The starting design is a 66-residue minibinder whose two helices lie against the target, an AMIN domain-containing protein from Candidatus Accumulibacter.

Target sequence: MIVTSVAAEMLIKESEAKLPPAPVAAPATRAITRGPGIRVVSPEGAVASPFPLRVVFEPRGGAKIDLSSVTMTYLRTPNINLLDRVRGGLSEKGIDLVAAEAPPGEHQVRLTVQDSEGRQTSVLLNLNVVR

Starting design: SEIQIFRTKYNNFVRDYYKARRLRATSGSGAIRRKAAAEMREILQLIKELRANFRKYLRALAAALQ

Structure prediction before any mutation:
Amino acid sequence: MIVTSVAAEMLIKESEAKLPPAPVAAPATRAITRGPGIRVVSPEGAVASPFPLRVVFEPRGGAKIDLSSVTMTYLRTPNINLLDRVRGGLSEKGIDLVAAEAPPGEHQVRLTVQDSEGRQTSVLLNLNVVR
Amino acid sequence: SEIQIFRTKYNNFVRDYYKARRLRATSGSGAIRRKAAAEMREILQLIKELRANFRKYLRALAAALQ
């Protein structure tokens, strides 16, 4: 018998959501890539907290995901490193947290990853958390 | 930095272009040669877009410093 205990992971703290937004959006050059795909499966649209956080990495051309390259940044002033908070669900397949917690509001998170050939992909996750 | 991001992507695109060119020149498979040729065209277009977006960044930076 396997008993699965699911603990919610605190992804974004209330105090962090009160920080000012990041001052300038990064330019679109980061979107121009031959790196791995990053597909956000969950959340979609407005979600309550806690919510599943599911992101799939899709390597290309036989390259492998470089896990040591992964960054995850909450775009506030100052920027907040979220990587350690998702590490329990992080693998070469992506990020899979059954339950992530964030306060109500809209949150912009930048996720980056490289493949074994050094090709980087960066995406902007927009989390819309409701009561 | 934005300059370093540009340089890294540019160098990787150039490397990938020449890898595809070599594959096209040496493969005995017509399907592989055609795929390699398509990749070369795609990479050249991506380099063009990368340079165009970097020029936009430089113009925006210059405007913000006025």
């Amino acid at each position: 018998m396997i008993v699965t205990s699911v603990a919610a992971e605190m992804l974004i703290k209330e105090s962090e959501a009160k920080l000012p937004p990041a001052p300038v959006a990064a330019p679109a050059t980061r979107a121009i890539t031959r790196g791995p795909g990053i597909r956000v499966v969950s959340p979609e649209g407005a979600v309550a907290s806690p919510f599943p956080l599911r992101v799939v990495f899709e390597p290309r051309g036989g390259a492998k995901i470089d896990l040591s390259s992964v960054t995850m940044t909450y775009l506030r002033t100052p920027n907040i490193n979220l990587l350690d908070r998702v590490r329990g669900g992080l693998s070469e397949k992506g990020i899979d947290l059954v339950a992530a917690e964030a306060p109500p509001g809209e949150h912009q998170v930048r996720l980056t990853v490289q493949d074994s050939e050094g090709r980087q992909t960066s995406v902007l996750l927009n989390l819309n958390v409701v009561r | 930095s934005e300059i370093q991001i540009f340089r890294t992507k540019y160098n990787n695109f150039v490397r990938d272009y020449y890898k595809a060119r070599r594959l096209r020149a040496t493969s005995g498979s017509g399907a592989i040669r055609r795929k390699a040729a398509a990749e070369m065209r795609e990479i050249l277009q991506l380099i063009k877009e990368l340079r165009a977006n970097f020029r936009k960044y430089l113009r925006a930076l210059a405007a913000a410093l006025q």

The first helix touches both the target's Arg30 to Arg34 loop and its Glu117 to Gln120 segment, which is mostly strand. The second helix rests on target Ile32 and Arg34. All structures and changes in binding described here come from computation, not from measurement. Each trial edits the working design, the best binder so far, and is compared with it.

Trial 1. What do E2W and E49V do together? Binder Glu2 forms a salt bridge with target Arg30, while binder Glu49 only grazes target Ile32.

Result: The pair is computed to be highly unfavorable. The binder cannot be placed reliably, so contacts offer no explanation and neither edit can be singled out.

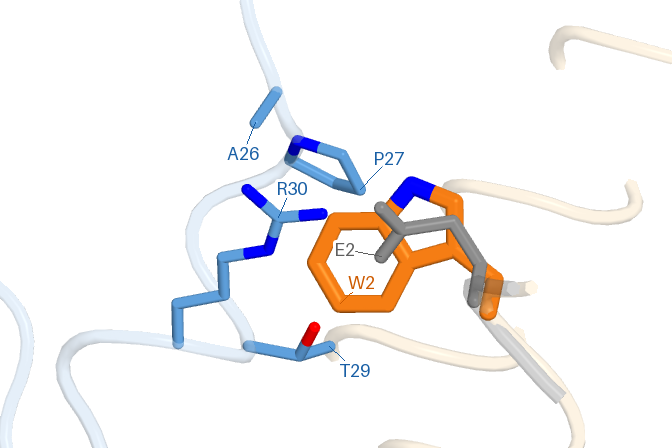
E2W on the earlier pose near target Pro27, Thr29 and Arg30, with the old side chain gray, the new one orange and target residues blue. Throughout, dashed lines are the polar contacts of just the one model drawn; the description keeps to bonds found in a majority of the models.

Trial 2. How do F13W and L50I fare? Binder Phe13 lies against target Ile32, Thr33 and Arg34, and binder Leu50 meets the same Ile32.

Result: The variant is far inferior by the score, and its position is uncertain. Both edits stay hydrophobic, which suggests that shape matters around target Ile32.

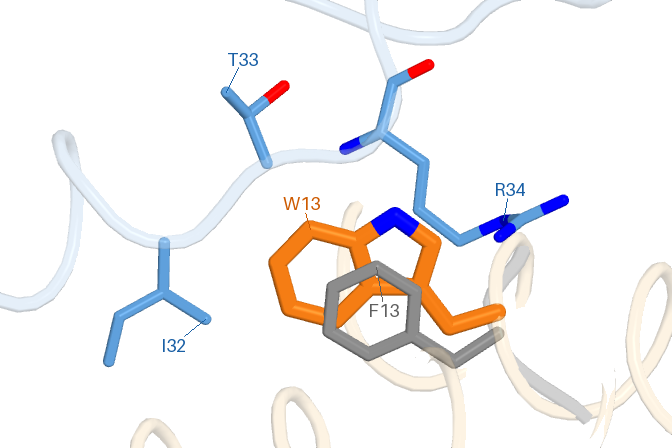
F13W laid onto the earlier pose beside target Ile32, Thr33 and Arg34.

Trial 3. What follows from N12F? Binder Asn12 hydrogen-bonds to the backbone of target Gly118.

Result: The edit is computed to be unfavorable. The ring rests on Gly118 but cannot hydrogen-bond, and binder Lys9 loses its bond to the target Gln120 backbone. These losses may outweigh a new salt bridge from binder Glu42 to target Arg60.

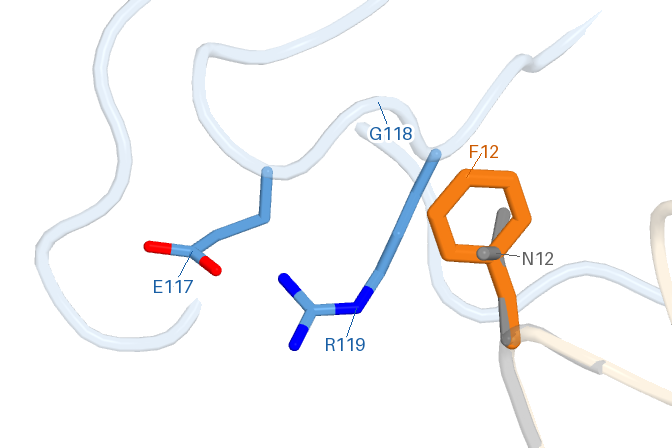
N12F beside target Glu117, Gly118 and Arg119.

Trial 4. What happens with E2Y and I47K? Binder Glu2 pairs with target Arg30, whereas binder Ile47 has no lasting target contact.

Result: Far superior by the score, this variant becomes the working design. Binder Tyr2 lies on target Pro27 and Thr29, and binder Ile5 moves from target Arg30 to the strand residues Arg110, Thr112 and Ser122. Aromatic rings pack well against proline, and binder Lys47 makes no steady contact, but this trial does not separate the edits.

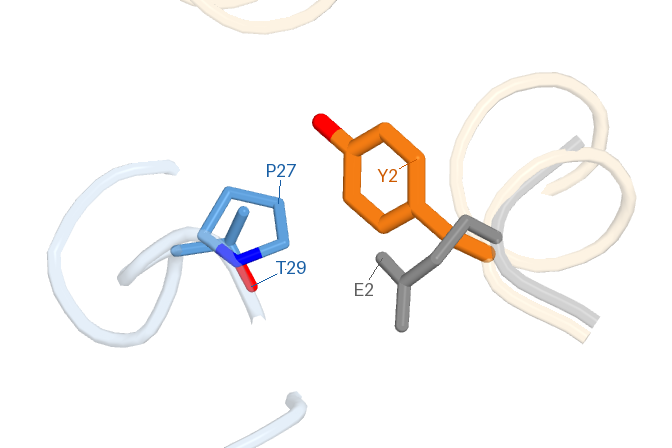
E2Y near target Pro27 and Thr29, with the old binder laid onto the new pose.

Trial 5. What is the effect of S1Q with Y2M? Binder Ser1 brushes target Arg110, and binder Tyr2 covers target Pro27 and Thr29.

Result: The change is computed to be unfavorable. Binder Gln1 finds no steady partner, while Met2 meets target Ala26, Thr29 and Arg30 in a shifted pose. Binder Ile5 loses its strand contacts, which may account for part of the decline.

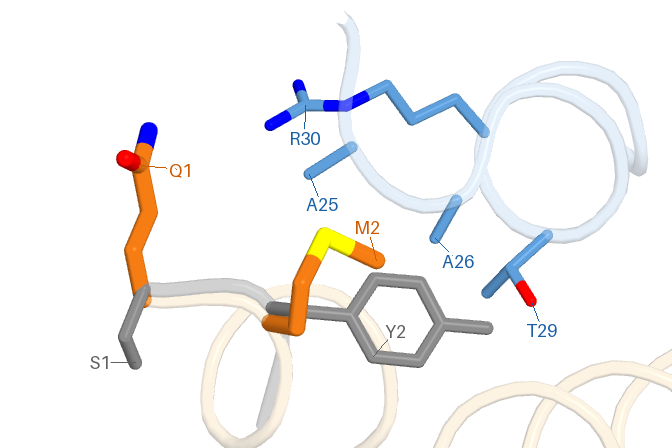
Y2M and S1Q near target Ala26, Thr29 and Arg30, with the old binder laid onto the new pose.

Trial 6. Where do T8Q and L61R lead? Binder Thr8 sits against target Gln120, and binder Leu61 against target Val24.

Result: By the score, the pair is far inferior. Binder Gln8 only skims target Gln114, Gly118 and Gln120, and binder Arg61 has no stable contact. Binder Tyr2 also leaves target Pro27, and binder Ile5 leaves target Arg110 and Thr112. New contacts around target Thr29 apparently cannot replace the lost packing.

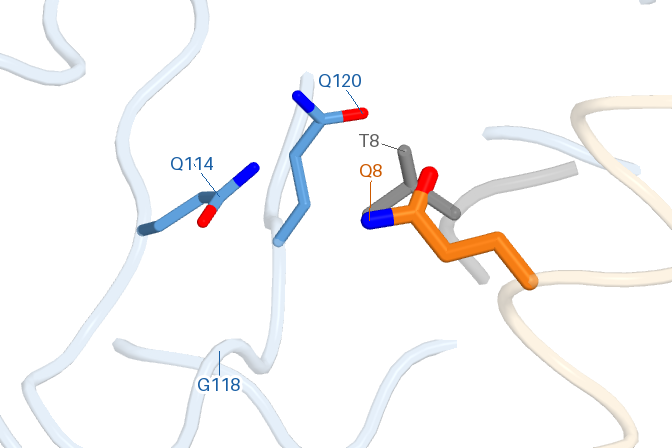
T8Q with target Gln114, Gly118 and Gln120.

Trial 7. What if Y2M is combined with F13W? Binder Tyr2 touches target Pro27 and Thr29, and binder Phe13 spans target Ile32 to Arg34.

Result: The combination is computed to be strongly unfavorable, with no dependable pose. Each edit has appeared in another losing pair, but neither has been isolated.

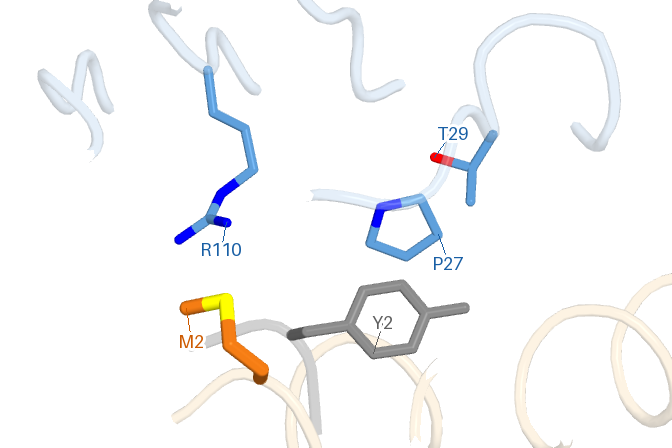
Y2M on the earlier pose, with target Pro27, Thr29 and Arg110.

Trial 8. What does S1D do? Binder Ser1, at the tip of the chain, makes only glancing contact with target Arg110.

Result: The edit is computed to be about neutral and is not kept. Binder Asp1 forms a salt bridge with target Arg110 and a hydrogen bond to target Asn79. At a flexible chain end, these may only repay the cost of shedding water and losing mobility.

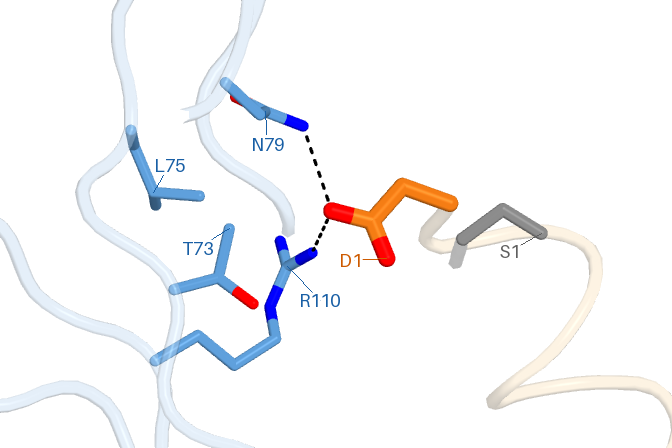
S1D among target Thr73, Leu75, Asn79 and Arg110.

Trial 9. How does the design respond to L50I and N53V? Binder Leu50 touches target Ile32. Binder Asn53 lies against target Pro27 and Ile32 and hydrogen-bonds to the Ala28 backbone.

Result: It is far inferior by the score, and no trustworthy placement emerges. Valine cannot make that side-chain hydrogen bond, and both new residues branch close to the backbone, which may suit this helix poorly.

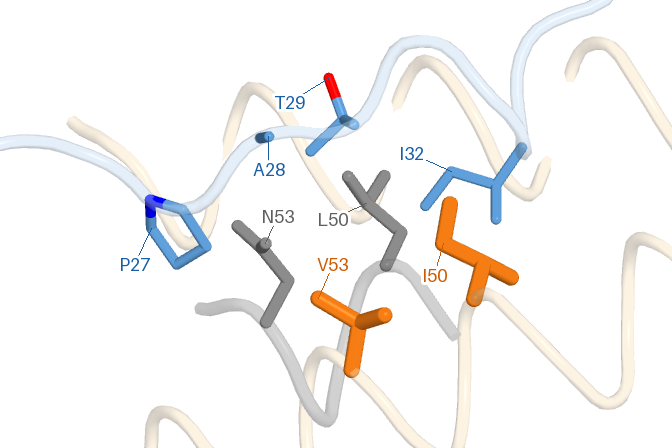
N53V and L50I with target Pro27, Ala28, Thr29 and Ile32.

Trial 10. What comes of E42Q? Binder Glu42 forms a salt bridge with target Arg34.

Result: This single edit is computed to be highly unfavorable and leaves the pose in doubt. Glutamine is similar in size but neutral, so the negative charge is probably what matters.

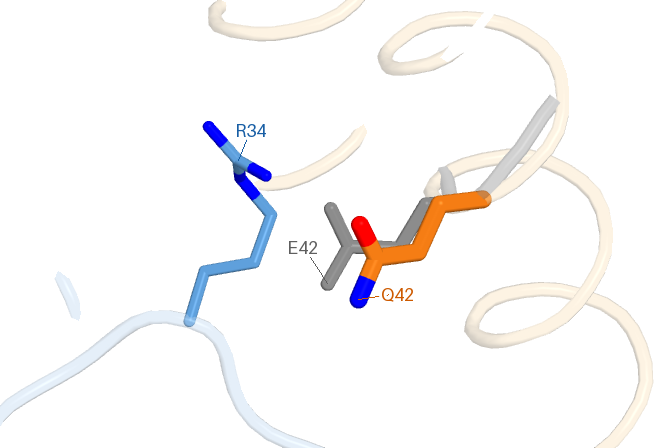
E42Q laid onto the earlier pose next to target Arg34.

Trial 11. What do N12F and K19R do jointly? Binder Asn12 now hydrogen-bonds to the backbone of target Gly118 and Gln120, and binder Lys19 sits near the like-charged target Arg119.

Result: The pair is computed to be favorable, and both edits enter the working design. Binder Phe12 rests on target Gly118, and binder Arg19 forms a salt bridge with target Glu117, though still near Arg119. Since N12F alone is unfavorable in the starting design, the gain may come from the arginine or from the ring's changed surroundings.

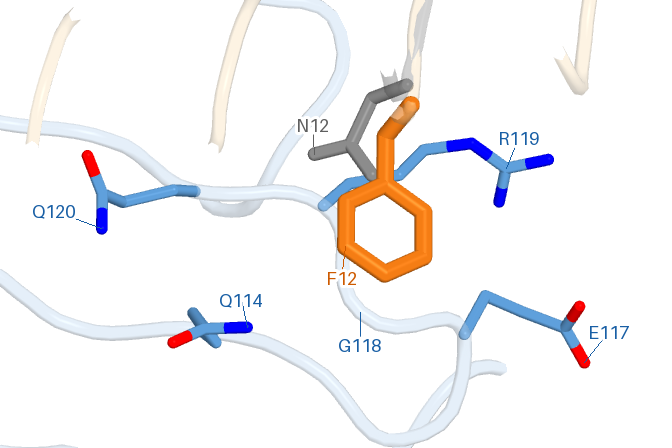
N12F with target Gln114 and Glu117 through Gln120.

Trial 12. What happens with L50D? Binder Leu50 is in contact with target Ile32.

Result: The score marks it as far inferior, with no reliable pose. Burying a charge against a hydrophobic side chain is the likely cost.

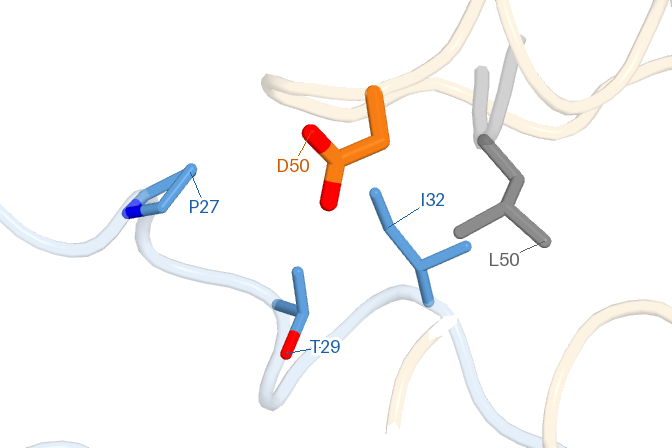
L50D on the earlier pose near target Pro27, Thr29 and Ile32.

Trial 13. How do F13S and Y57W fare? Binder Phe13 covers target Ile32 to Arg34, and binder Tyr57 lies on target Val24 and Pro27.

Result: Together they are computed to be very unfavorable, and the binder's placement is unresolved. Serine may leave a gap, tryptophan may crowd its site, or both.

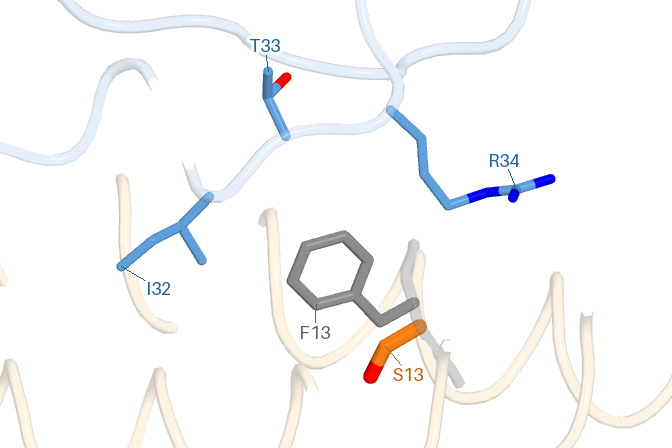
F13S on the earlier pose beside target Ile32, Thr33 and Arg34.

Trial 14. What is the effect of K9R? Binder Lys9 hydrogen-bonds to the backbone of target Ile32 and Gln120.

Result: The edit is superior by the score and joins the working design. Binder Arg9 bonds to the backbone of target Thr29 and Ile32 and to the side chains of Thr29, Gln120 and Ser122. Its broad guanidinium group seems to tie loop to strand well enough to offset binder Ile5 losing target Thr112 and Ser122.

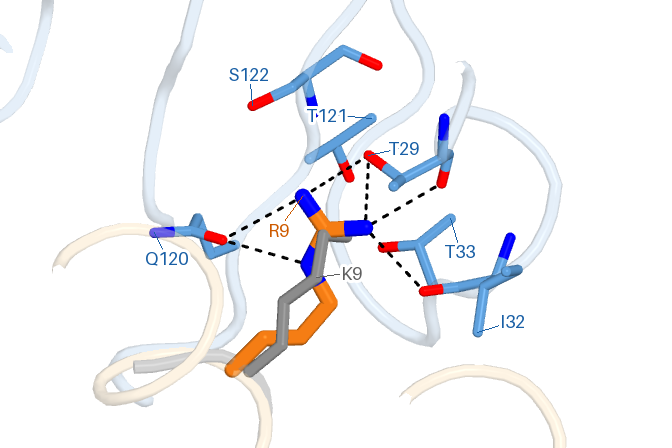
K9R with target Thr29, Ile32, Gln120 and Ser122.

Trial 15. What follows from I43L and L50V? Binder Ile43 leans on target Arg34, and binder Leu50 on target Ile32.

Result: The variant is far inferior by the score and cannot be positioned with confidence. Valine may be too short to reach Ile32, although I43L could also contribute.

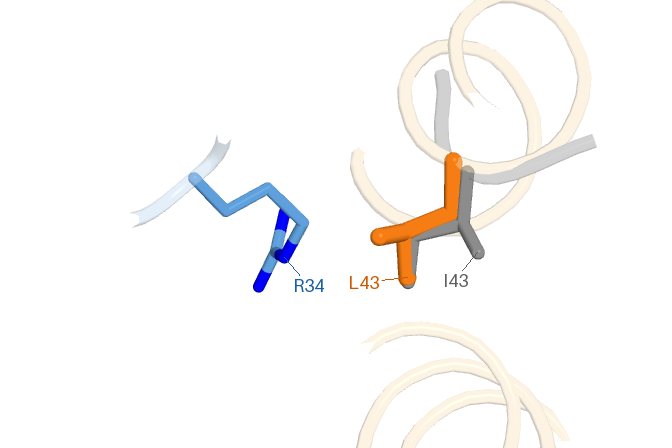
I43L laid onto the earlier pose by target Arg34.

Trial 16. What does R15N do? Binder Arg15 hydrogen-bonds to the backbone of target Glu117 and lies near the positive target Arg119.

Result: It is computed to be strongly unfavorable, with no settled pose. The shorter asparagine probably cannot reach that backbone, a loss that seems to outweigh any relief of repulsion.

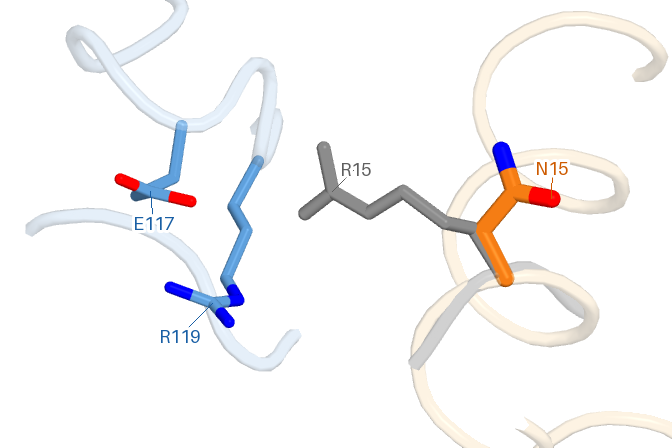
R15N on the earlier pose, with target Glu117 and Arg119.

Trial 17. What happens when Y2E restores the starting residue? Binder Tyr2 rests on target Pro27 and Thr29.

Result: The reversal is far inferior by the score. Binder Glu2 regains its salt bridge with target Arg30, but binder Ile5 leaves target Arg110, binder Thr8 leaves target Gln120, and binder Arg9 loses a bond to target Thr29. This isolates the value of tyrosine, which appears to hold the first helix in register.

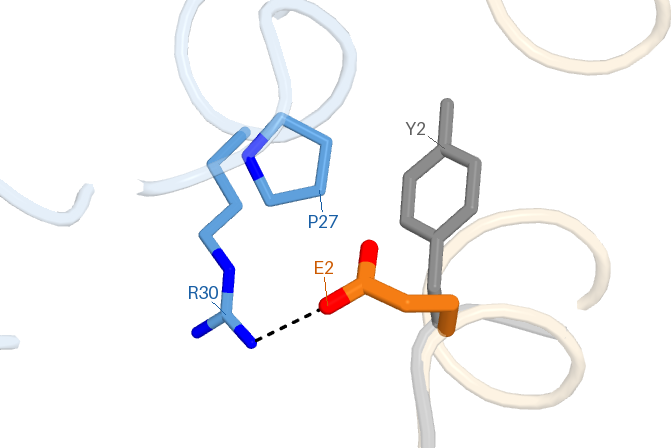
Y2E near target Pro27 and Arg30, with the old binder laid onto the new pose.

Trial 18. How do Y2T and L46D act together? Binder Tyr2 contacts target Pro27 and Thr29, and binder Leu46 contacts target Ile32 and Arg34.

Result: The pair is computed to be highly unfavorable and yields no credible pose. Losing the ring and placing a charge beside target Ile32 are both plausible causes.

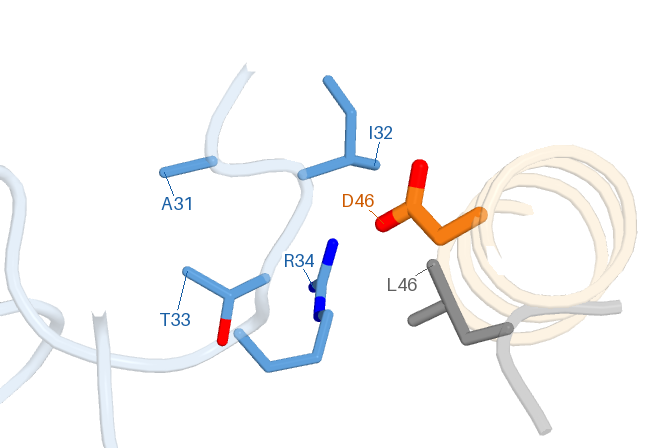
L46D with target Ala31, Ile32, Thr33 and Arg34.

The best design overall comes from trial 14 and carries E2Y, K9R, N12F, K19R and I47K. It is far superior to the start by the score, and its interface is predicted with confidence.

Final design: SYIQIFRTRYNFFVRDYYRARRLRATSGSGAIRRKAAAEMREILQLKKELRANFRKYLRALAAALQ

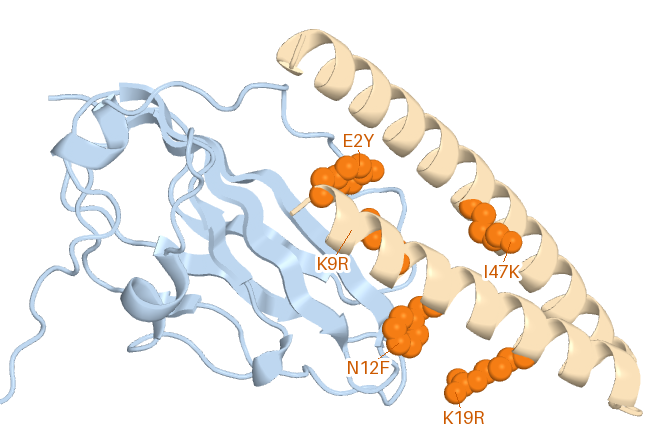
The final complex, with the target pale blue, the binder pale orange and side chains that differ from the start as orange spheres.

On the binder's first helix, the predictions favor tyrosine at position 2 against target Pro27 and Thr29, arginine at 9 linking loop and strand, and arginine at 15 reaching the target Glu117 backbone. Binder Phe12 and Arg19 are supported only as a pair.

They also favor keeping binder Phe13, Leu46 and Leu50 as a hydrophobic cluster around target Ile32, and binder Tyr57 and Leu61 over target Val24, although most of that evidence comes from paired edits. Target Arg34 is met by the binder's acidic Asp16, Glu39 and Glu42, with the charge at 42 tested directly.

The predictions argue against neutralizing position 42, shortening position 15, putting charge into the hydrophobic cluster or reshaping it. They also caution against valuing a salt bridge for its own sake: one at position 1 changes little, and one at position 2 is modelled as far poorer than aromatic packing.